A protein surface that mixes charged, polar and nonpolar groups poses a difficult problem of complementarity: a binder must cover the nonpolar atoms while replacing the hydrogen bonds to water that the polar ones give up. Here a 78-residue minibinder faces that problem on a LamG domain-containing protein from a Poribacteria bacterium.

Target sequence: MKLLNNGTGNHIALEDPKGLPVGDDTYAFEVWFFATEVGRAKGLIGWGIWTGNQCNCFRLKGNGFRHYWWGNDLDWAAPKSMEKNWHHAIAQYDGTTRSLWYDGEMVTSDKPAKGVHNTQMENAGIGITAKGRSNEFFAGMLDDVRVYNRALFHQRVKRLVDGKIQK

Starting binder sequence: MRLRFPDPDLDDDDFLVLSARIRFSYDEKTKRGRVTIHLSFYRFENGKKVSRSEQVEYFPDPSSTSSVITLKPGEVRR

Predicted structure:
């Protein structure tokens, strides 16, 4: 069992990463997480700047998720407590549709306006929504954090949760 | 940007650009926690996927209110 952060500031900063999705690129963020506590803003992964449609961030929001580009949010509230158990999460964008996935199932989606997304590569972090925000640290453990340059198929997501394929 | 669904026979590694595995252990010699990060980072250069992997060990300071582990996956040799 891996412990990354107790919620007080521990995180991983990625300095000058290359090859990560930017602009209006397609992507998937995948993470296994164990939240010791949920809260308004417990960061999983993200980068960019906090200006309209110029970041790409995935975090907890209370007992649920927020995936956002700044001023352009996709939210989901979980029906049962996510605390103190391992869960699998994906936030992804296929060029038209953003979707959130929880324990192998799509739980929400939207279709943001075309031509607005322009993610910048700054402030990249894991266990935080973006490097330097002191109040958005994840509390608990993260493992198998992965970034893909495209959205994943439904069947692939289910196999990741079943634990039969590990990448 | 182009949307593409994978062929069922493709290895998902063809689309993976970052992988981080984070391990916490206890170092009995120093009596401190140890964080081990295995970071793999992939990018495309001249149409070719190239990769790097790093392992970093970190011993959190228990007296600190925060610790930052900074990784430079794009800086070092391939």
């Amino acid at each position: 069992m891996k412990l990354l952060n107790n919620g007080t500031g521990n995180h991983i900063a990625l300095e000058d990463p290359k090859g990560l999705p930017v602009g209006d690129d397609t992507y998937a963020f995948e993470v296994w997480f164990f939240a010791t506590e949920v809260g308004r803003a417990k960061g999983l992964i993200g980068w960019g700047i906090w200006t309209g449609n110029q970041c790409n961030c995935f975090r907890l929001k209370g007992n649920g998720f927020r995936h956002y580009w700044w001023g352009n949010d996709l939210d989901w509230a979980a029906p049962k407590s996510m605390e103190k158990n391992w869960h699998h999460a994906i936030a992804q964008y296929d060029g038209t549709t953003r979707s959130l996935w929880y324990d192998g199932e799509m739980v929400t989606s939207d279709k943001p306006a075309k031509g607005v997304h322009n993610t910048q590569m700054e402030n990249a972090g894991i266990g935080i929504t973006a490097k330097g925000r002191s109040n958005e640290f994840f509390a608990g453990m993260l493992d198998d954090v992965r970034v893909y340059n495209r959205a994943l198929f439904h069947q692939r997501v289910k196999r990741l949760v079943d634990g039969k394929i590990q990448k | 940007m182009r949307l593409r669904f994978p062929d069922p026979d493709l290895d998902d590694d063809d689309f993976l650009v970052l992988s981080a595995r984070i391990r916490f252990s206890y170092d009995e010699k120093t009596k401190r926690g140890r964080v081990t990060i295995h970071l793999s980072f992939y990018r495309f250069e001249n149409g070719k996927k190239v990769s790097r992997s790093e392992q970093v060990e970190y011993f959190p300071d228990p007296s600190s209110t925060s610790s930052v582990i900074t990784l430079k996956p794009g800086e070092v040799r391939r």

All structures, and all judgments of whether a substitution strengthens, weakens or maintains binding, come from computation rather than measurement. Each round modifies the best design so far and is compared with it. The starting binder cannot be placed on the target with confidence.

## Round 1: position 19

Changing S to Q at position 19, in the binder's first strand, leaves the ranking essentially unchanged. Glutamine offers a longer polar side chain, but neither version has a reliable pose, and the starting design is kept.

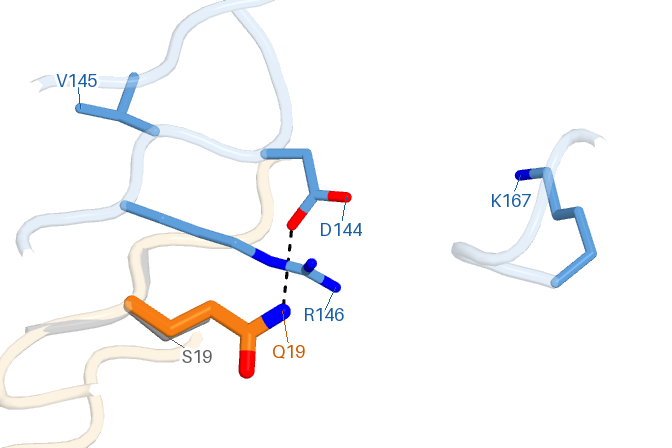
S to Q at position 19 near target D144, V145 and R146, with the old side chain gray, the new one orange and target residues blue, as in all close-ups. Throughout, dashed lines are the polar contacts of just the one model drawn; the text counts only contacts that most of the models share.

## Round 2: positions 12, 17, 43 and 72

The substitutions are D to Q at position 12, V to L at 17, R to W at 43 and K to R at 72. Their predicted effect is neutral. Removing two charges and enlarging two strand side chains leaves the placement uncertain, and the set is dropped.

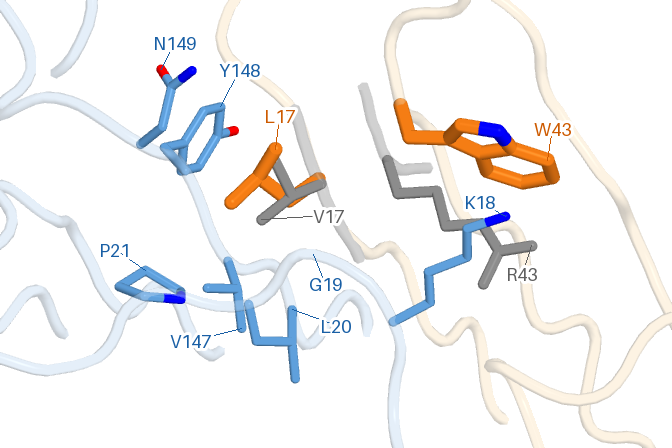
V to L at 17 and R to W at 43, with target K18 to P21 and V147 to N149.

## Round 3: position 73

With P to L at position 73, the binder ranks about the same. Leucine gives this loop a backbone NH and a branched nonpolar side chain, yet no dependable pose emerges, so it is not retained.

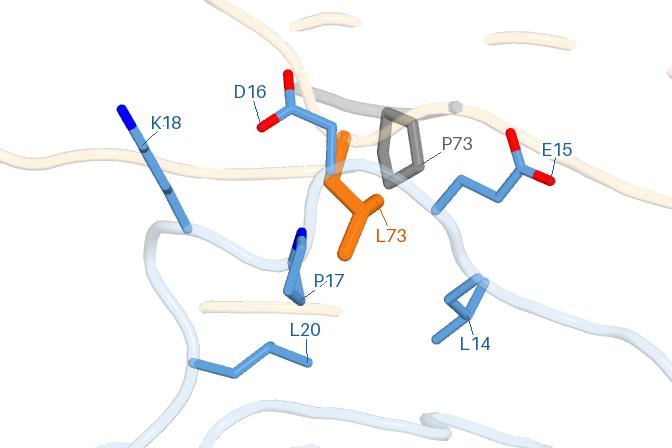
P to L at 73, with target L14 to K18 and L20.

## Round 4: positions 18 and 23

L to Y at position 18 and R to A at 23 are together disfavored by the calculation. Both lie in the first strand, but without a credible pose no contact accounts for the decline. The starting design stands.

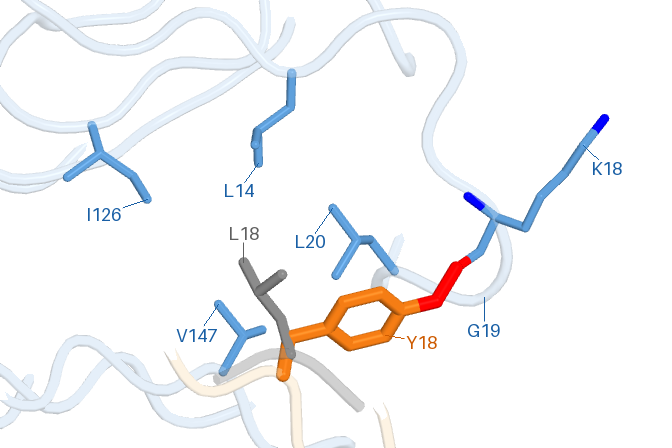
L to Y at 18, with target L14, L20, I126 and V147.

## Round 5: positions 20 and 21

Combining A to S at position 20 with R to V at 21 gives a variant expected to be a weaker binder. The first strand gains a hydroxyl and loses a charge, but the unresolved pose offers no explanation. Both are discarded.

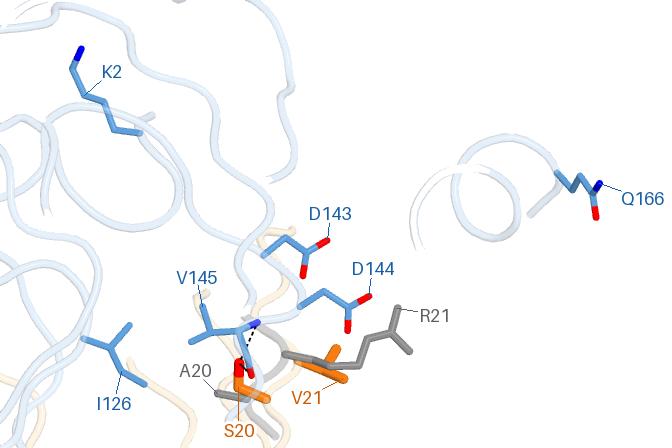
A to S at 20 and R to V at 21, with target K2 and D143 to V145.

## Round 6: positions 15 and 24

F to L at both position 15 and position 24 makes no appreciable predicted difference. The loop site and the strand site both stay hydrophobic, the binder remains unplaced, and the phenylalanines are kept.

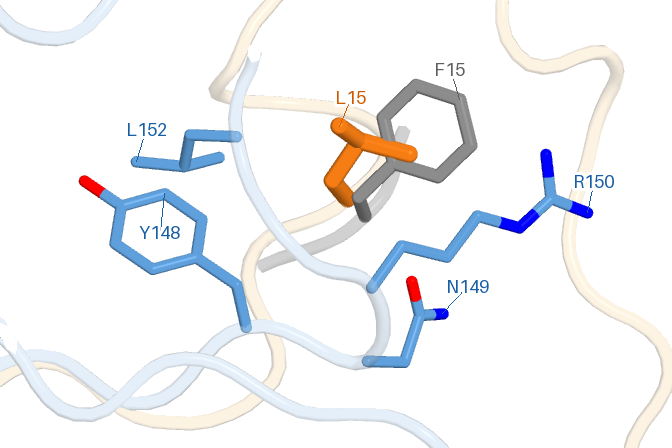
F to L at 15, with target Y148, N149, R150 and L152.

## Round 7: positions 20 and 69

For A to P at position 20 with I to V at 69, the predicted effect is negative. Proline generally disrupts strands, a plausible cause, although there is no trustworthy pose to support it and the valine may contribute. Neither is adopted.

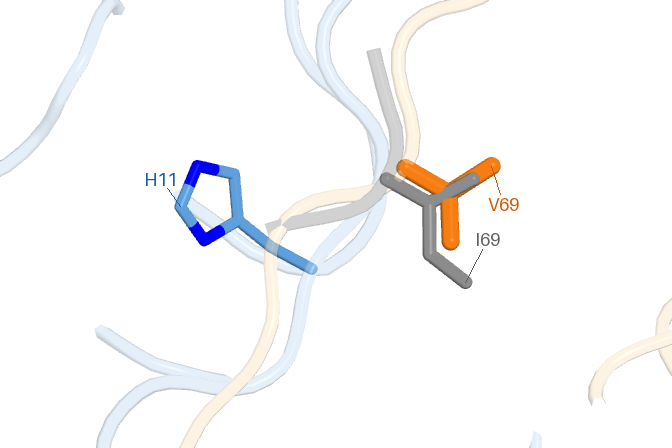
I to V at 69, with target H11.

## Round 8: positions 15, 24, 66 and 73

This round combines F to G at position 15, F to E at 24, S to N at 66 and P to L at 73. The set is favored by the calculation and becomes the best design so far.

A confident pose now appears. Binder G15 forms a backbone hydrogen bond with target N149, and binder E24 lies against target K2. Binder N66 grazes the target's T8 to N10 loop, while L73 rests on target L14 and P17. Glycine's flexibility may let its loop meet the target backbone, but no single substitution can be credited. L73 alone was neutral in round 3, so any benefit from it presumably depends on the others.

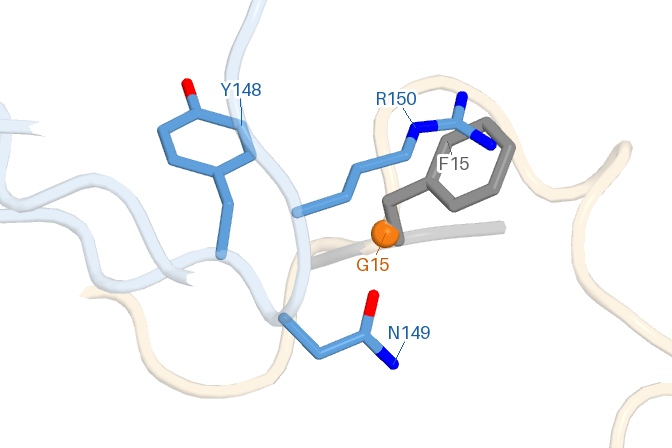
F to G at 15, with target Y148, N149 and R150.

## Round 9: position 75

Shortening E to D at position 75 leaves predicted binding as it was. This loop residue goes from no persistent contact to brushing target K18, while binder L73 loses its packing on target L14. The glutamate stays.

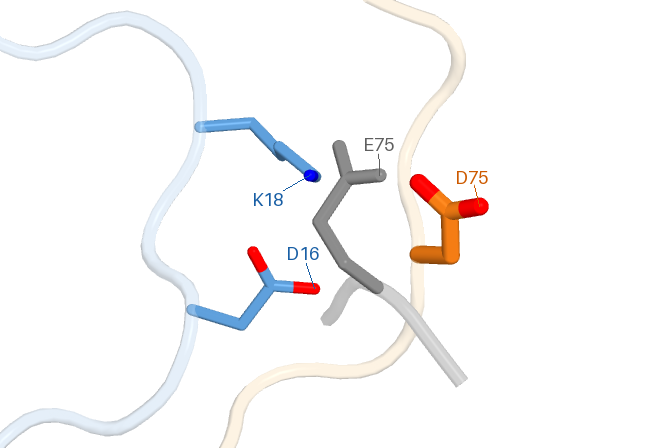
E to D at 75, with target D16 and K18.

## Round 10: position 77

R to S at position 77 ranks level with the best design so far. The pose shifts, but neither side chain holds a contact with the target, suggesting that this terminal charge matters little. Serine is not carried forward.

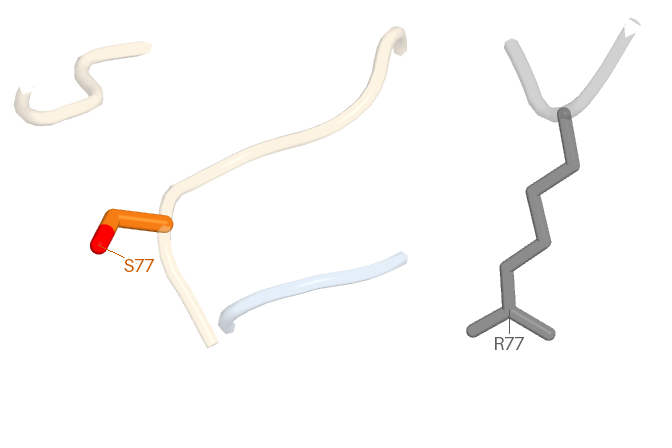
R to S at 77, with the old binder laid onto the new pose and no target residue near enough to draw.

## Round 11: position 67

S to V at position 67 is predicted to stabilize the complex and is adopted. Serine's side-chain hydrogen bond to target N10 gives way to packing on that residue, while the backbone bonds to target N10 and H11 persist.

Elsewhere, binder E24 gains a hydrogen bond to the backbone of target L4, binder V35 packs against that leucine, and binder N66 bonds to target N10 through the backbone. Valine prefers an extended conformation and may help organize this loop just before the fourth strand.

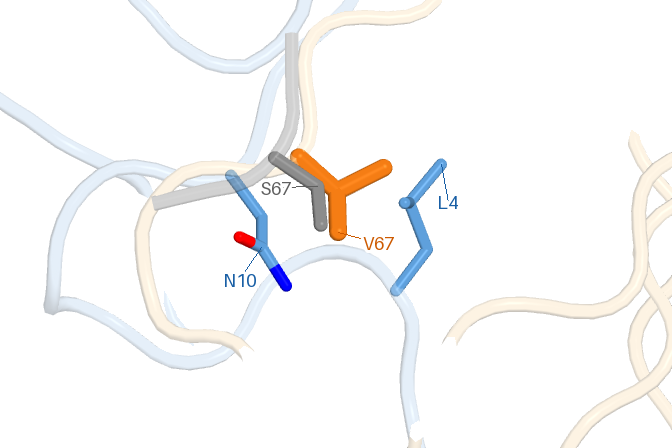
S to V at 67, with target L4 and N10.

## Round 12: position 33

A binder carrying G to V at position 33 ranks lower, and glycine is retained. Neither residue makes a lasting target contact, yet binder E24 and V35 lose their interactions with target L4, and binder Y26 leaves target M1. Added bulk in the second strand probably disturbs these neighbors indirectly.

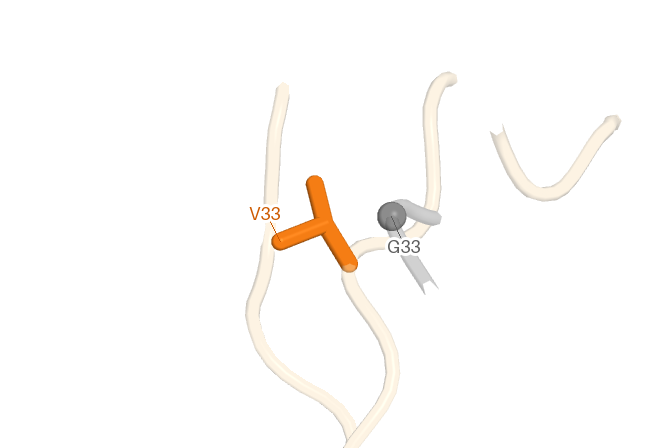
G to V at 33, with the old binder laid onto the new pose and no target residue within drawing range.

## Round 13: positions 5, 10, 14 and 68

F to L at position 5, L to F at 10, D to Y at 14 and V to I at 68 are strongly disfavored by the calculation, and all are rejected.

Binder position 5 loses its backbone hydrogen bond to target K164, and position 10 moves from target R146 to R156. Tyrosine 14 packs on target R150, L152 and R156 but cannot reproduce aspartate's salt bridge to R156. Position 68 stays on target H11. Binder D13, Y26 and N66 also lose contacts, so the broken ion pair is only one likely contributor.

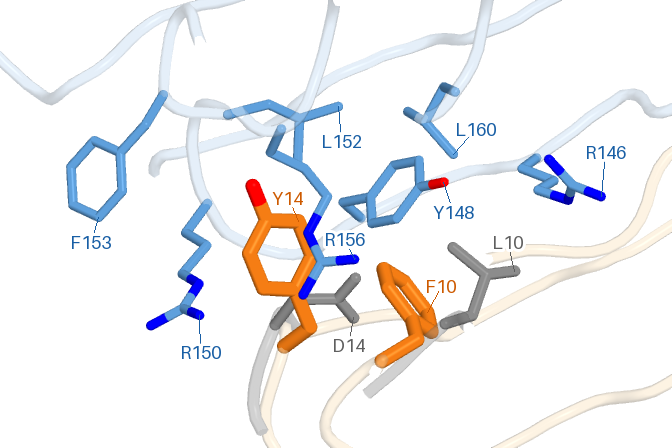
D to Y at 14 and L to F at 10, with target R146, Y148, R150, L152 and R156.

## Round 14: positions 4 and 20

R to K at position 4 with A to P at 20 is predicted to destabilize the complex severely. The pose is no longer reliable, and the pair is discarded.

Binder R4 had packed on target W86 and formed a salt bridge with D143, while binder A20 made backbone hydrogen bonds with target D144 and V145. Proline has no NH to donate and probably breaks this strand pairing. That fits round 7, though proline is never tested alone.

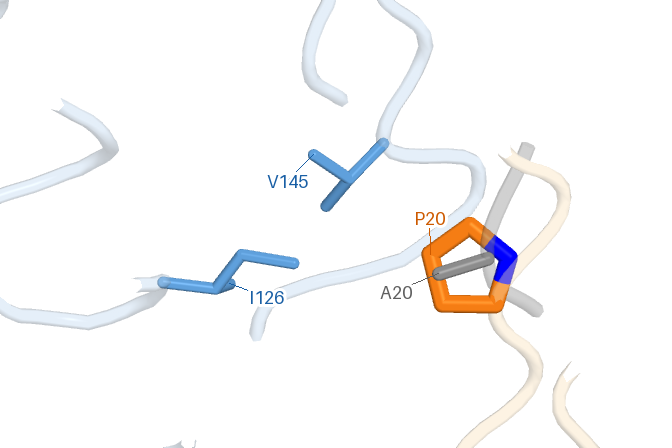
A to P at 20, with the variant laid onto the earlier design's pose beside target I126 and V145.

## Round 15: positions 14, 41, 72 and 73

The variant with D to E at position 14, F to I at 41, K to L at 72 and L to F at 73 is expected to be a much weaker binder, and is set aside.

Glutamate 14 keeps the charge but loses the salt bridge to target R156, only skimming Y148 and R150. Binder position 41 trades target K18, G19 and L20 for P17. Position 72 still touches target E15, but position 73 loses its backbone bond to it. New contacts, including a salt bridge from binder R23 to target D144, evidently do not offset these losses and others at binder D13, E24 and Y26.

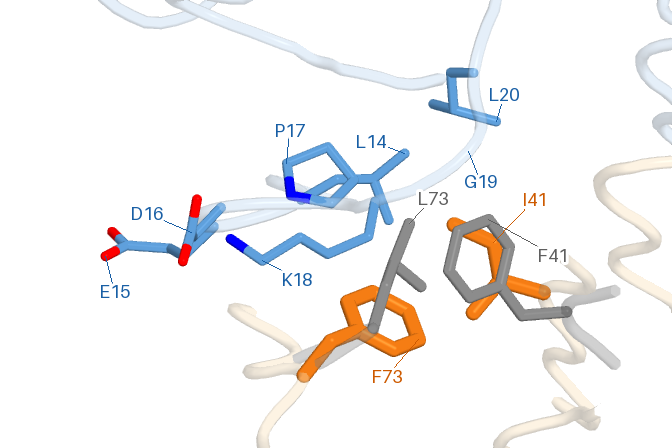
L to F at 73 and F to I at 41, with target L14 to L20.

## Round 16: positions 60 and 64

P to F at position 60 and S to A at 64 have a positive predicted effect, giving a new best design so far. Proline in the third strand made no sustained target contact, whereas phenylalanine covers target L3 and L4. Binder position 64 goes from glancing contact with target N6 and N10 to a backbone hydrogen bond with N10. Burying leucines under an aromatic ring is a reasonable explanation, but the two substitutions are not separated.

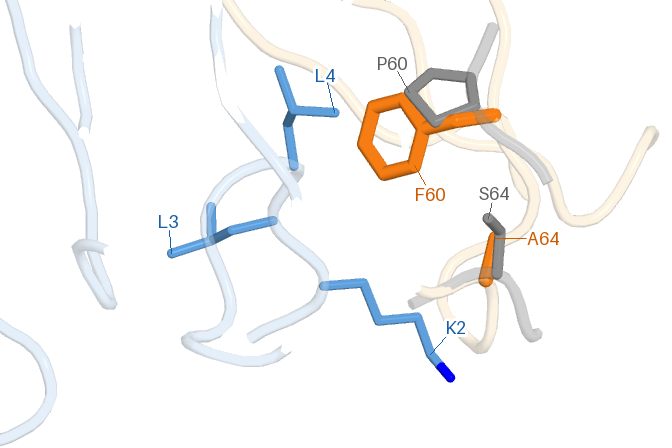
S to A at 64 and P to F at 60, with target K2, L3 and L4.

## Round 17: positions 71 and 72

L to F at position 71 with K to M at 72 neither raises nor lowers the ranking noticeably, and is not kept. Phenylalanine retains the backbone bonds to target A13 and E15 and the packing on I12, but loses L14. Methionine lies on target E15 as lysine did. Binder F41 gains contact with target K18, while binder I69 leaves target L4. The preserved backbone pairing may explain the tolerance.

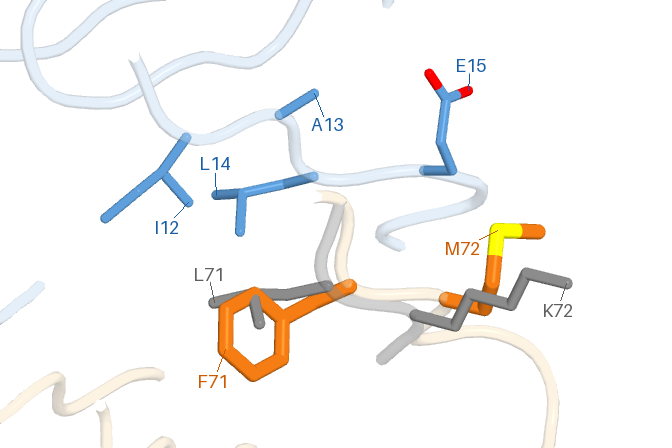
L to F at 71 and K to M at 72, with target I12 to E15.

## Round 18: positions 66 and 74

The calculation is indifferent to N to S at position 66 with G to S at 74, so neither is adopted. Binder position 66 keeps its backbone bond to target N10 but loses the one to T8. Serine 74 packs on target D16, which glycine only brushed, and binder L73 slips off target L14. These small changes may cancel.

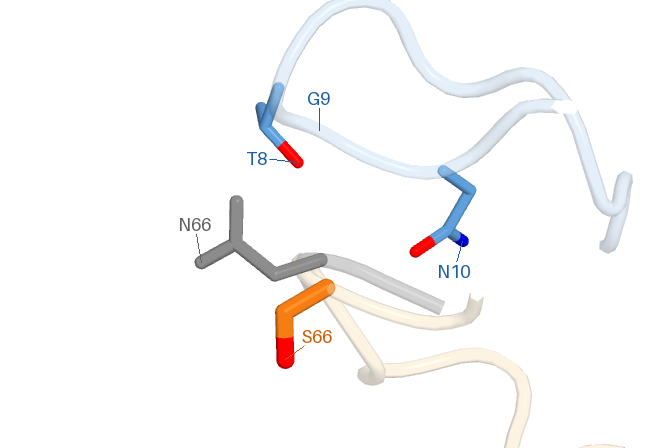
N to S at 66, with target T8, G9 and N10.

## The resulting design

The best design overall comes from round 16 and carries G15, E24, F60, A64, N66, V67 and L73. It ranks far higher than the start and has a confidently predicted interface.

Final binder sequence: MRLRFPDPDLDDDDGLVLSARIRESYDEKTKRGRVTIHLSFYRFENGKKVSRSEQVEYFFDPSATNVVITLKLGEVRR

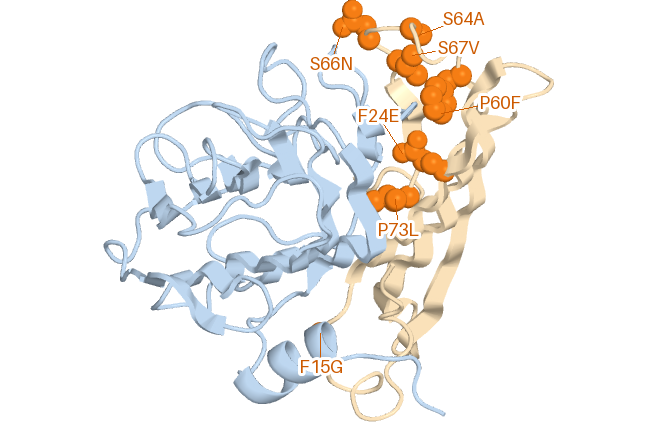
The final complex, with the target pale blue, the binder pale orange and side chains that differ from the start as orange spheres.

The predictions favor a binder that pairs its backbone with two stretches of the target. Binder G15, V17, L18 and A20 bond along target D144 to N149, while V67, I69, L71 and L73 bond along target H11 to E15. The favored designs have glycine at 15, alanine at 20 and valine rather than serine at 67.

Nonpolar side chains accompany this pairing in the model: binder F60, V67 and I69 cover target L4, L18 meets target L20 and V147, and L71 and L73 share target L14. Binder E24 supplies a hydrogen bond to the backbone of target L4. Acidic binder residues D9 and D14 pair with target R159 and R156, and binder R23 with target D143.

The calculations argue against valine at binder position 33 and, less directly because other substitutions accompany them, against proline at 20 and tyrosine or even glutamate at 14. Positions 75 and 77 appear tolerant of the changes tried.